Binding a bacterial DUF1653 domain with a minibinder

A tryptophan on a β-strand marked the binding site of the target, a bacterial DUF1653 domain-containing protein. Around it lay tyrosines, histidines, leucines and several basic side chains. Its partner was a 75-residue minibinder, varied by mutations that a script chose. All structures and outcomes described here were predicted computationally, and none was tested by experiment.

Target sequence: MTEAEALALATHRHYKGGLYRVIGVARHSETEEPMIVYEHLWPHDHGLWVRPAGLFNGTLADGAPRFQALDIPL

Starting binder sequence: GPGVRIDAIYVPLEELKKAKSLEELFDIVLEKILTEDLGEIYANMSDEEKEAAKEAKREDIRDEVEYVYKEFIAN

The binder initially met the target with its first two strands, the loop between them, and its second and fourth helices. The strands lay against the tryptophan, target W49, while the loop and second helix reached target K16. The fourth helix ran past target R66, R51 and L55. Each variant was made from, and compared with, the best design so far, called the reference.

1. The first variant combined E59L and Y67H in the binder's fourth helix. E59 had only grazed target A61, whereas Y67 had rested against target P52 and L55. The calculation strongly disfavored the pair and gave no reliable placement of the binder. A smaller, more polar ring may have covered the proline and leucine poorly, although the effect of E59L could not be separated.

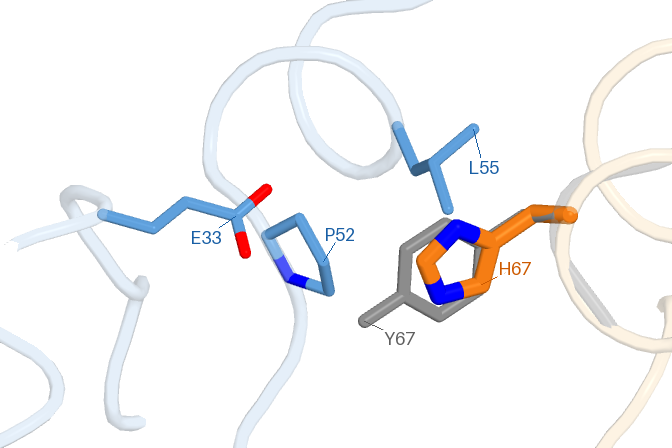
Binder Y67H near target E33, P52 and L55, with the old side chain in gray, the new one in orange and target residues in blue. In every panel, a dashed line is a polar contact in that particular model; the text goes by what most predictions agree on, which may be fewer bonds.

2. The mutation E64D shortened a fourth-helix glutamate that had formed salt bridges with target R51 and R66. This variant came out behind in the prediction, and its binding geometry was uncertain. Since the charge was unchanged, the loss probably reflected aspartate's shorter reach toward the arginines or its lower tendency to form a helix.

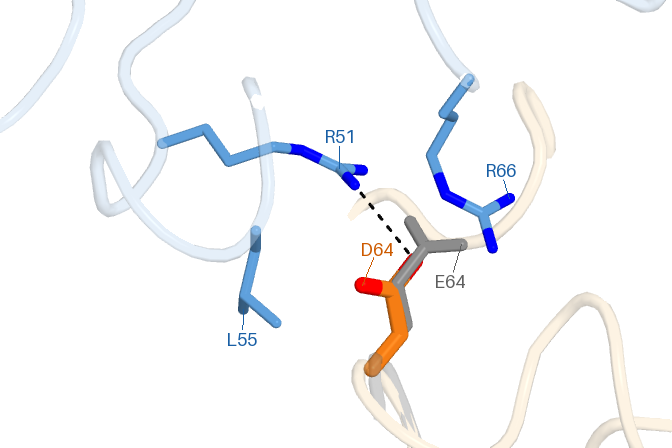
Binder E64D with target R51, L55 and R66.

3. A8L in the binder's loop was paired with D60I in its fourth helix. A8 had lightly touched target H14, K16 and Y20. D60 had lain against target L60 and made hydrogen bonds, involving backbone atoms, with target A61 and R66. The variant was disfavored, and no dependable complex emerged. Isoleucine's lack of a hydrogen-bonding side chain was one plausible cause, and crowding by leucine in the loop another.

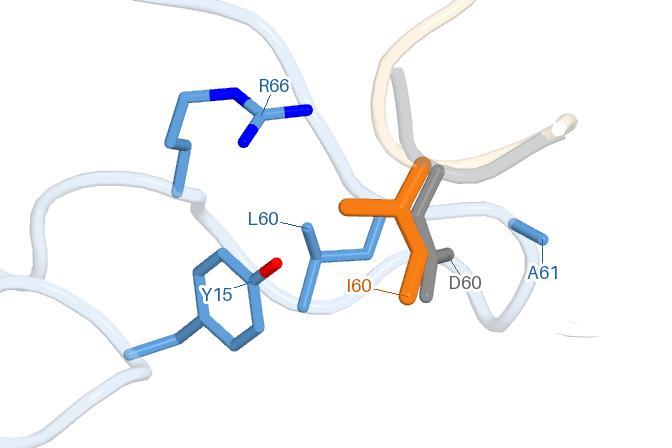
Binder D60I, superimposed on the reference, with target Y15, L60, A61 and R66.

4. R5L and Y67V placed aliphatic side chains on the binder's first strand and fourth helix. R5 had hydrogen-bonded to target Y20, leaned on W49 and made a backbone hydrogen bond with R51, while binder Y67 had covered target P52 and L55. The prediction put this variant far behind, without settling on an interface. The loss of a polar contact, of a broad aromatic surface, or of both could have been responsible.

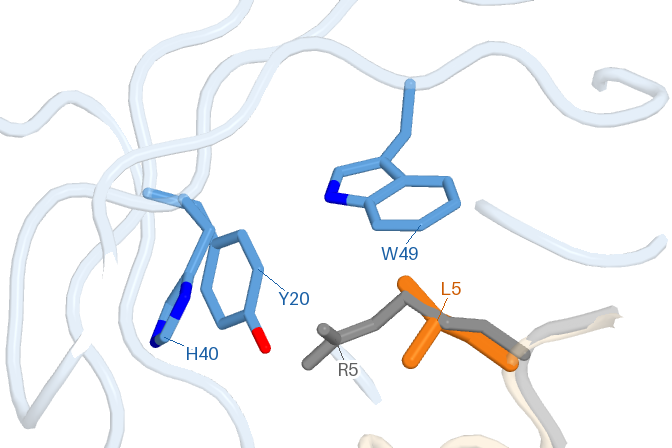
Binder R5L, superimposed on the reference, with target Y20, H40 and W49.

5. R5E reversed the charge of the same binder arginine, the neighbor of target Y20, W49 and R51. The calculation favored this variant, which became the reference. E5 retained the contacts with all of those residues, lay against target Y20, and added hydrogen bonds to target H40 and H46. A carboxylate probably suited this cluster of hydrogen-bond donors better than arginine had, particularly with the positive charge of target R51 nearby.

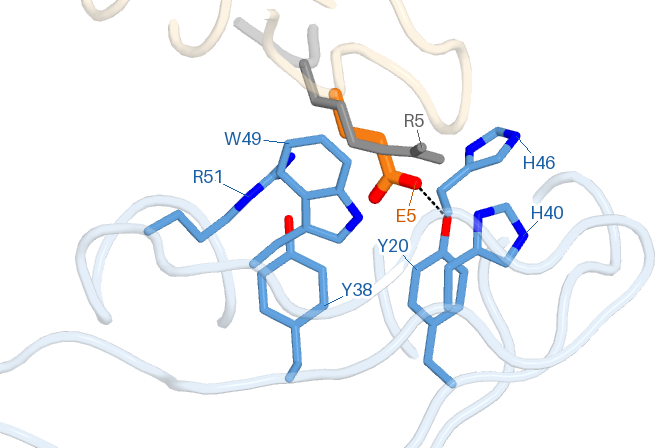
Binder R5E among target Y20, Y38, H40, H46, W49 and R51.

6. Y10R altered the binder's second strand, where tyrosine had rested on target W49, and D60N neutralized the aspartate beside target L60, A61 and R66. The pair came out ahead, and both mutations were carried forward. R10 still lay against the tryptophan, N60 preserved the aspartate's contacts, and binder E5 gained a hydrogen bond to target Y38. A cation–π interaction with the indole ring may have helped, as may the lower cost of placing a neutral amide beside a leucine, but neither mutation was tested alone.

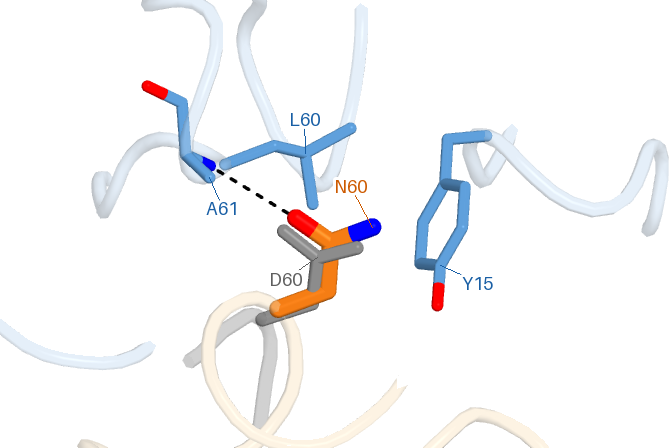
Binder D60N with target Y15, L60 and A61.

7. I6W and R10I changed the binder's first and second strands together. I6 had made only marginal contact with target R51, and R10 had lain on target W49. The variant was heavily disfavored and could not be positioned with confidence. Tryptophan may have been too bulky for its place on the strand, or the short, branched isoleucine may have covered W49 less well than tyrosine or arginine had.

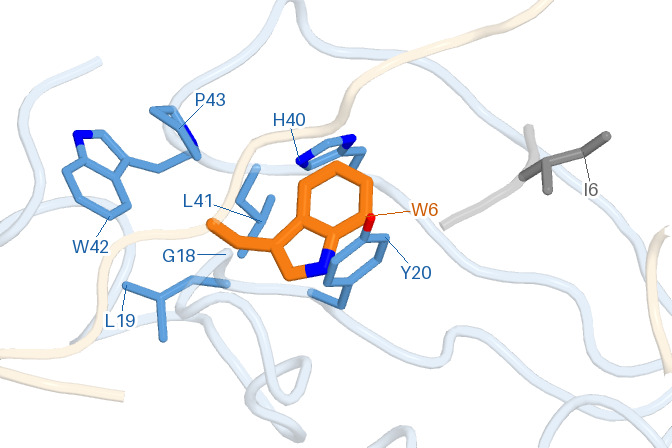
Binder I6W, superimposed on the reference, with target G18, L19, Y20, H40, L41, W42 and P43.

8. R10P replaced the binder arginine next to target W49, while N60D restored the original aspartate beside target L60, A61 and R66. This combination fell far behind the reference, with no trustworthy interface to inspect. Because aspartate had supported a defined complex earlier, suspicion fell mainly on proline, which lacks a backbone NH and tends to disrupt strands. The reversion could also have contributed.

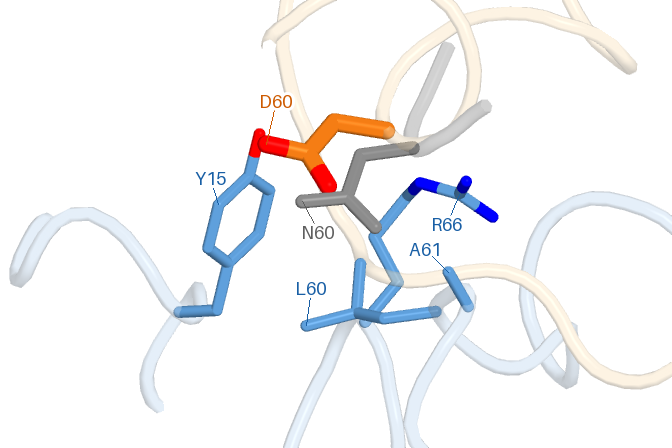
Binder N60D, superimposed on the reference, with target Y15, L60, A61 and R66.

9. V4I and I6W enlarged two residues of the binder's first strand, which had only brushed target W49 and R51, respectively. The calculation disfavored the variant by a wide margin and left its binding mode unresolved. Both variants containing I6W had now fared badly, suggesting little room for an indole there, though each had carried a second mutation.

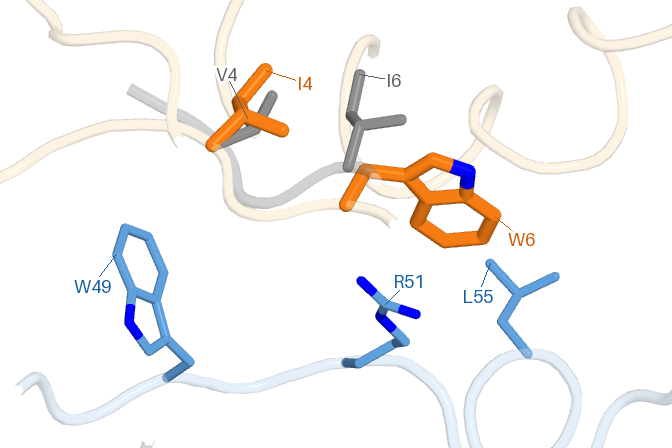
Binder I6W and V4I with target W49, R51 and L55.

10. I61V and V68A trimmed two hydrophobic residues of the binder's fourth helix. I61 had just reached target R66, and V68 had made no persistent contact with the target. The variant came out ahead in the prediction and was adopted as the reference. Neither new residue touched the target consistently, so the contacts did not explain the gain. A change in how the helix settled against the rest of the binder was one possibility.

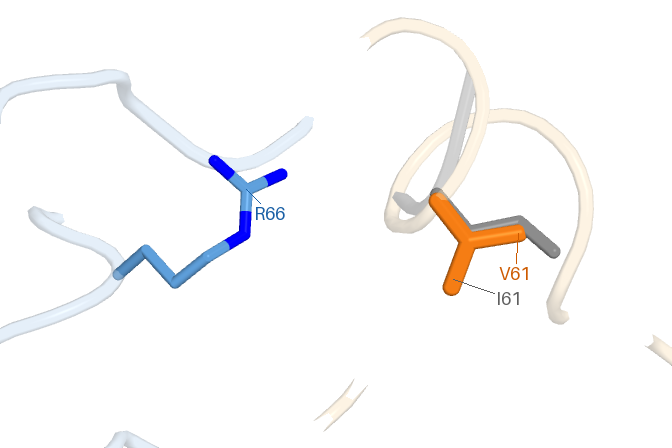
Binder I61V with target R66.

11. D7E lengthened a binder loop residue that had nestled against target Y15 and K16, hydrogen-bonding to both and forming a salt bridge with the lysine. It was accompanied by K57E in the fourth helix, where K57 had hydrogen-bonded to target Y15 despite the like charge of K16 close by. Together they were strongly disfavored, and the complex became ill-defined. Any relief of charge repulsion was apparently outweighed, perhaps because the loop needed aspartate's exact length or because the two glutamates repelled each other.

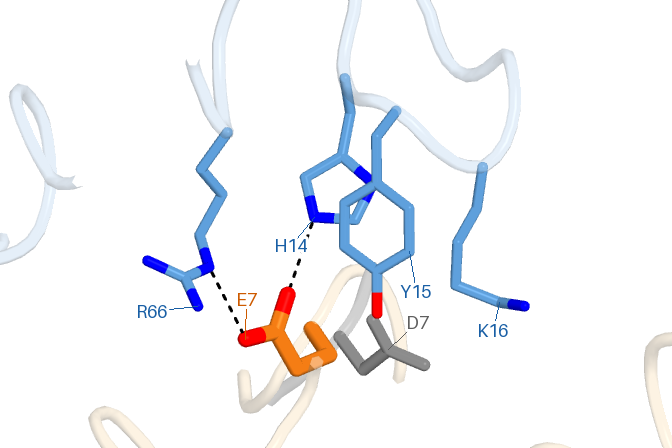
Binder D7E with target H14, Y15, K16 and R66.

12. D37T and E64A removed acids from the binder's second and fourth helices. D37 had paired with target K16, while E64 had bridged target R51 and R66 and lain against L55. The prediction placed the variant far behind and offered no secure arrangement of the two chains. Neither replacement could form a salt bridge, so lost charge complementarity was the likely cause, consistent with the earlier sensitivity of binder position 64.

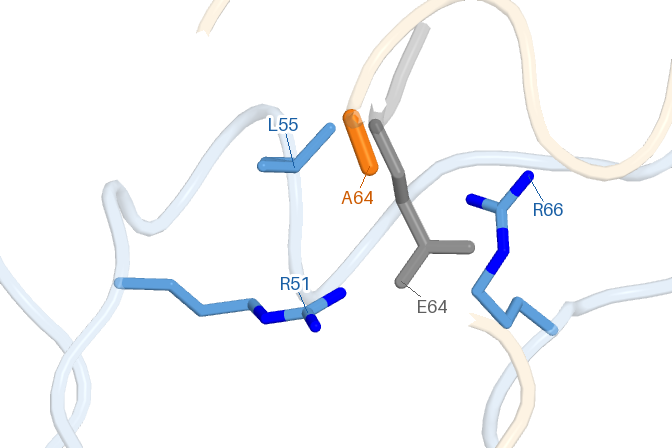
Binder E64A, superimposed on the reference, with target R51, L55 and R66.

13. K57M and Y67M put methionines into the binder's fourth helix, replacing the lysine bonded to target Y15 and the tyrosine over target P52 and L55. This variant was sharply disfavored, and its contacts could not be read reliably. Methionine could reproduce neither lysine's hydrogen-bond donor nor tyrosine's flat, rigid face, and either deficit may have mattered.

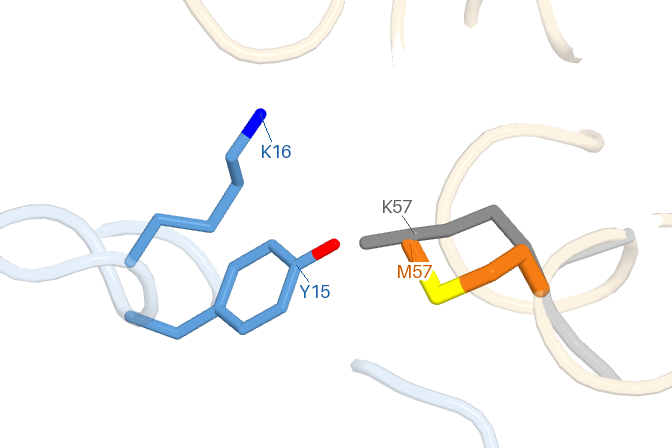
Binder K57M, superimposed on the reference, with target Y15 and K16.

14. E5D and A8G shortened residues in the binder's first strand and loop. E5 had hydrogen-bonded to target Y20, Y38 and H40, and A8 had come to rest against target H14. The variant came out about level, and the reference was retained. D5 lost the bonds to target Y20 and H40 but kept the bond to Y38, the contact with W49 and the backbone bond with R51, and it gained a salt bridge to that arginine. Binder G8 only skimmed target H14, Y20 and H40. The new ion pair may have offset the lost contacts.

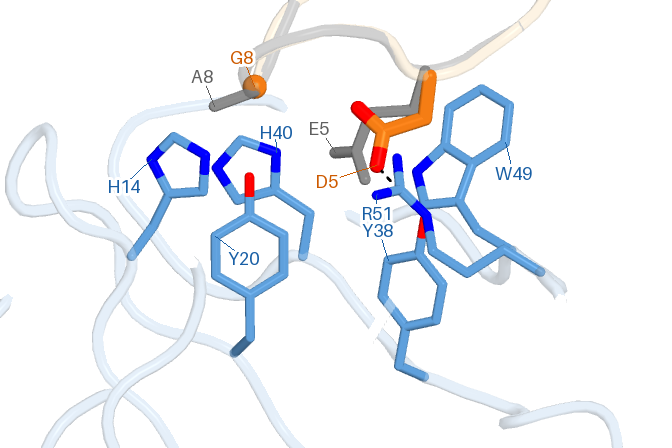
Binder E5D and A8G with target H14, Y20, Y38, H40, W49 and R51.

15. V4L changed a valine on the binder's first strand that had made glancing contact with target W49. The calculation disfavored it. Leucine engaged the tryptophan no more closely. Elsewhere, binder E5 gained a salt bridge to target R51, while binder E64 ceased to pack against that arginine. This rearrangement, or the loss of valine's strong preference for strands, may have accounted for the result.

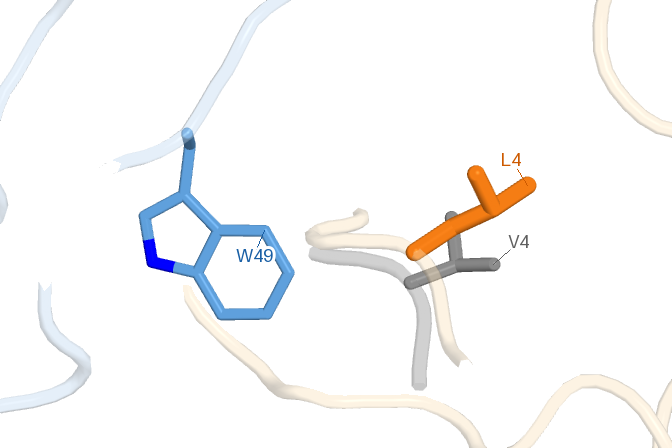
Binder V4L with target W49.

16. D7Y replaced the binder loop aspartate that had engaged target Y15 and K16, and Y67F removed the hydroxyl from the ring lying on target P52 and L55. The pair came out far behind, with no convincing bound structure. Since phenylalanine preserved the ring, exchanging a small acid for a bulky aromatic residue seemed the likelier cause, but a role for the hydroxyl could not be excluded.

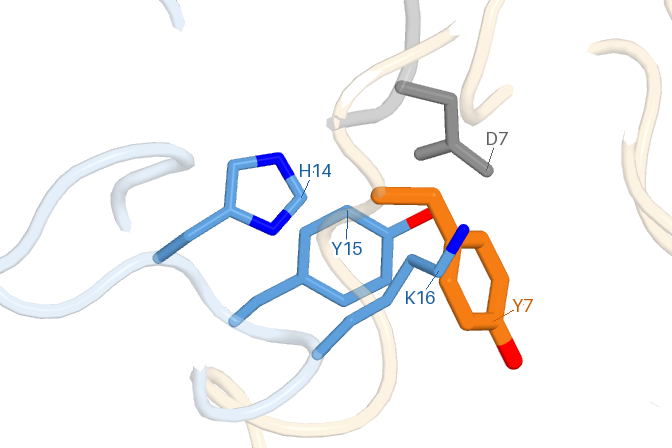
Binder D7Y, superimposed on the reference, with target H14, Y15 and K16.

The best design overall was variant 10, which carried R5E, Y10R, D60N, I61V and V68A. It came out far ahead of the starting binder, and its interface was predicted with confidence.

Final binder sequence: GPGVEIDAIRVPLEELKKAKSLEELFDIVLEKILTEDLGEIYANMSDEEKEAAKEAKRENVRDEVEYAYKEFIAN

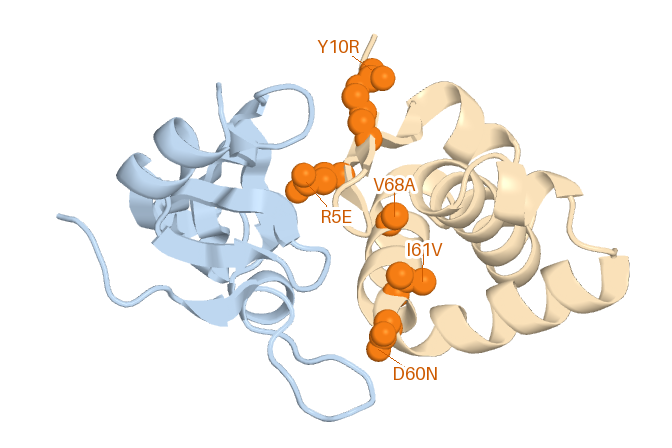
The whole final complex, with the target in pale blue, the binder in pale orange and side chains that differ from the start as orange spheres.

Taken together, the predictions favored a binder that met this target's basic and hydrogen-bonding groups with well-placed acids. At binder position 5, glutamate reached target Y20, Y38 and H40 while lying on W49, and aspartate served about equally when accompanied by A8G. Binder D7 and D37 paired with target K16, and binder D7 and K57 hydrogen-bonded to target Y15. At binder position 64, between target R51 and R66, glutamate was preferred even to aspartate.

The favored design also placed arginine at position 10 against target W49, asparagine at position 60 beside target L60 and A61, and tyrosine at position 67 over target P52 and L55. It kept modest side chains at binder positions 4, 8, 61 and 68. The calculations argued directly against leucine at binder position 4. They also discouraged tryptophan at 6, isoleucine or proline at 10, isoleucine at 60, and replacement of binder D7, D37, K57 or Y67, although these cautions rested on paired mutations. No variant that replaced a polar interface residue with an aliphatic one was favored.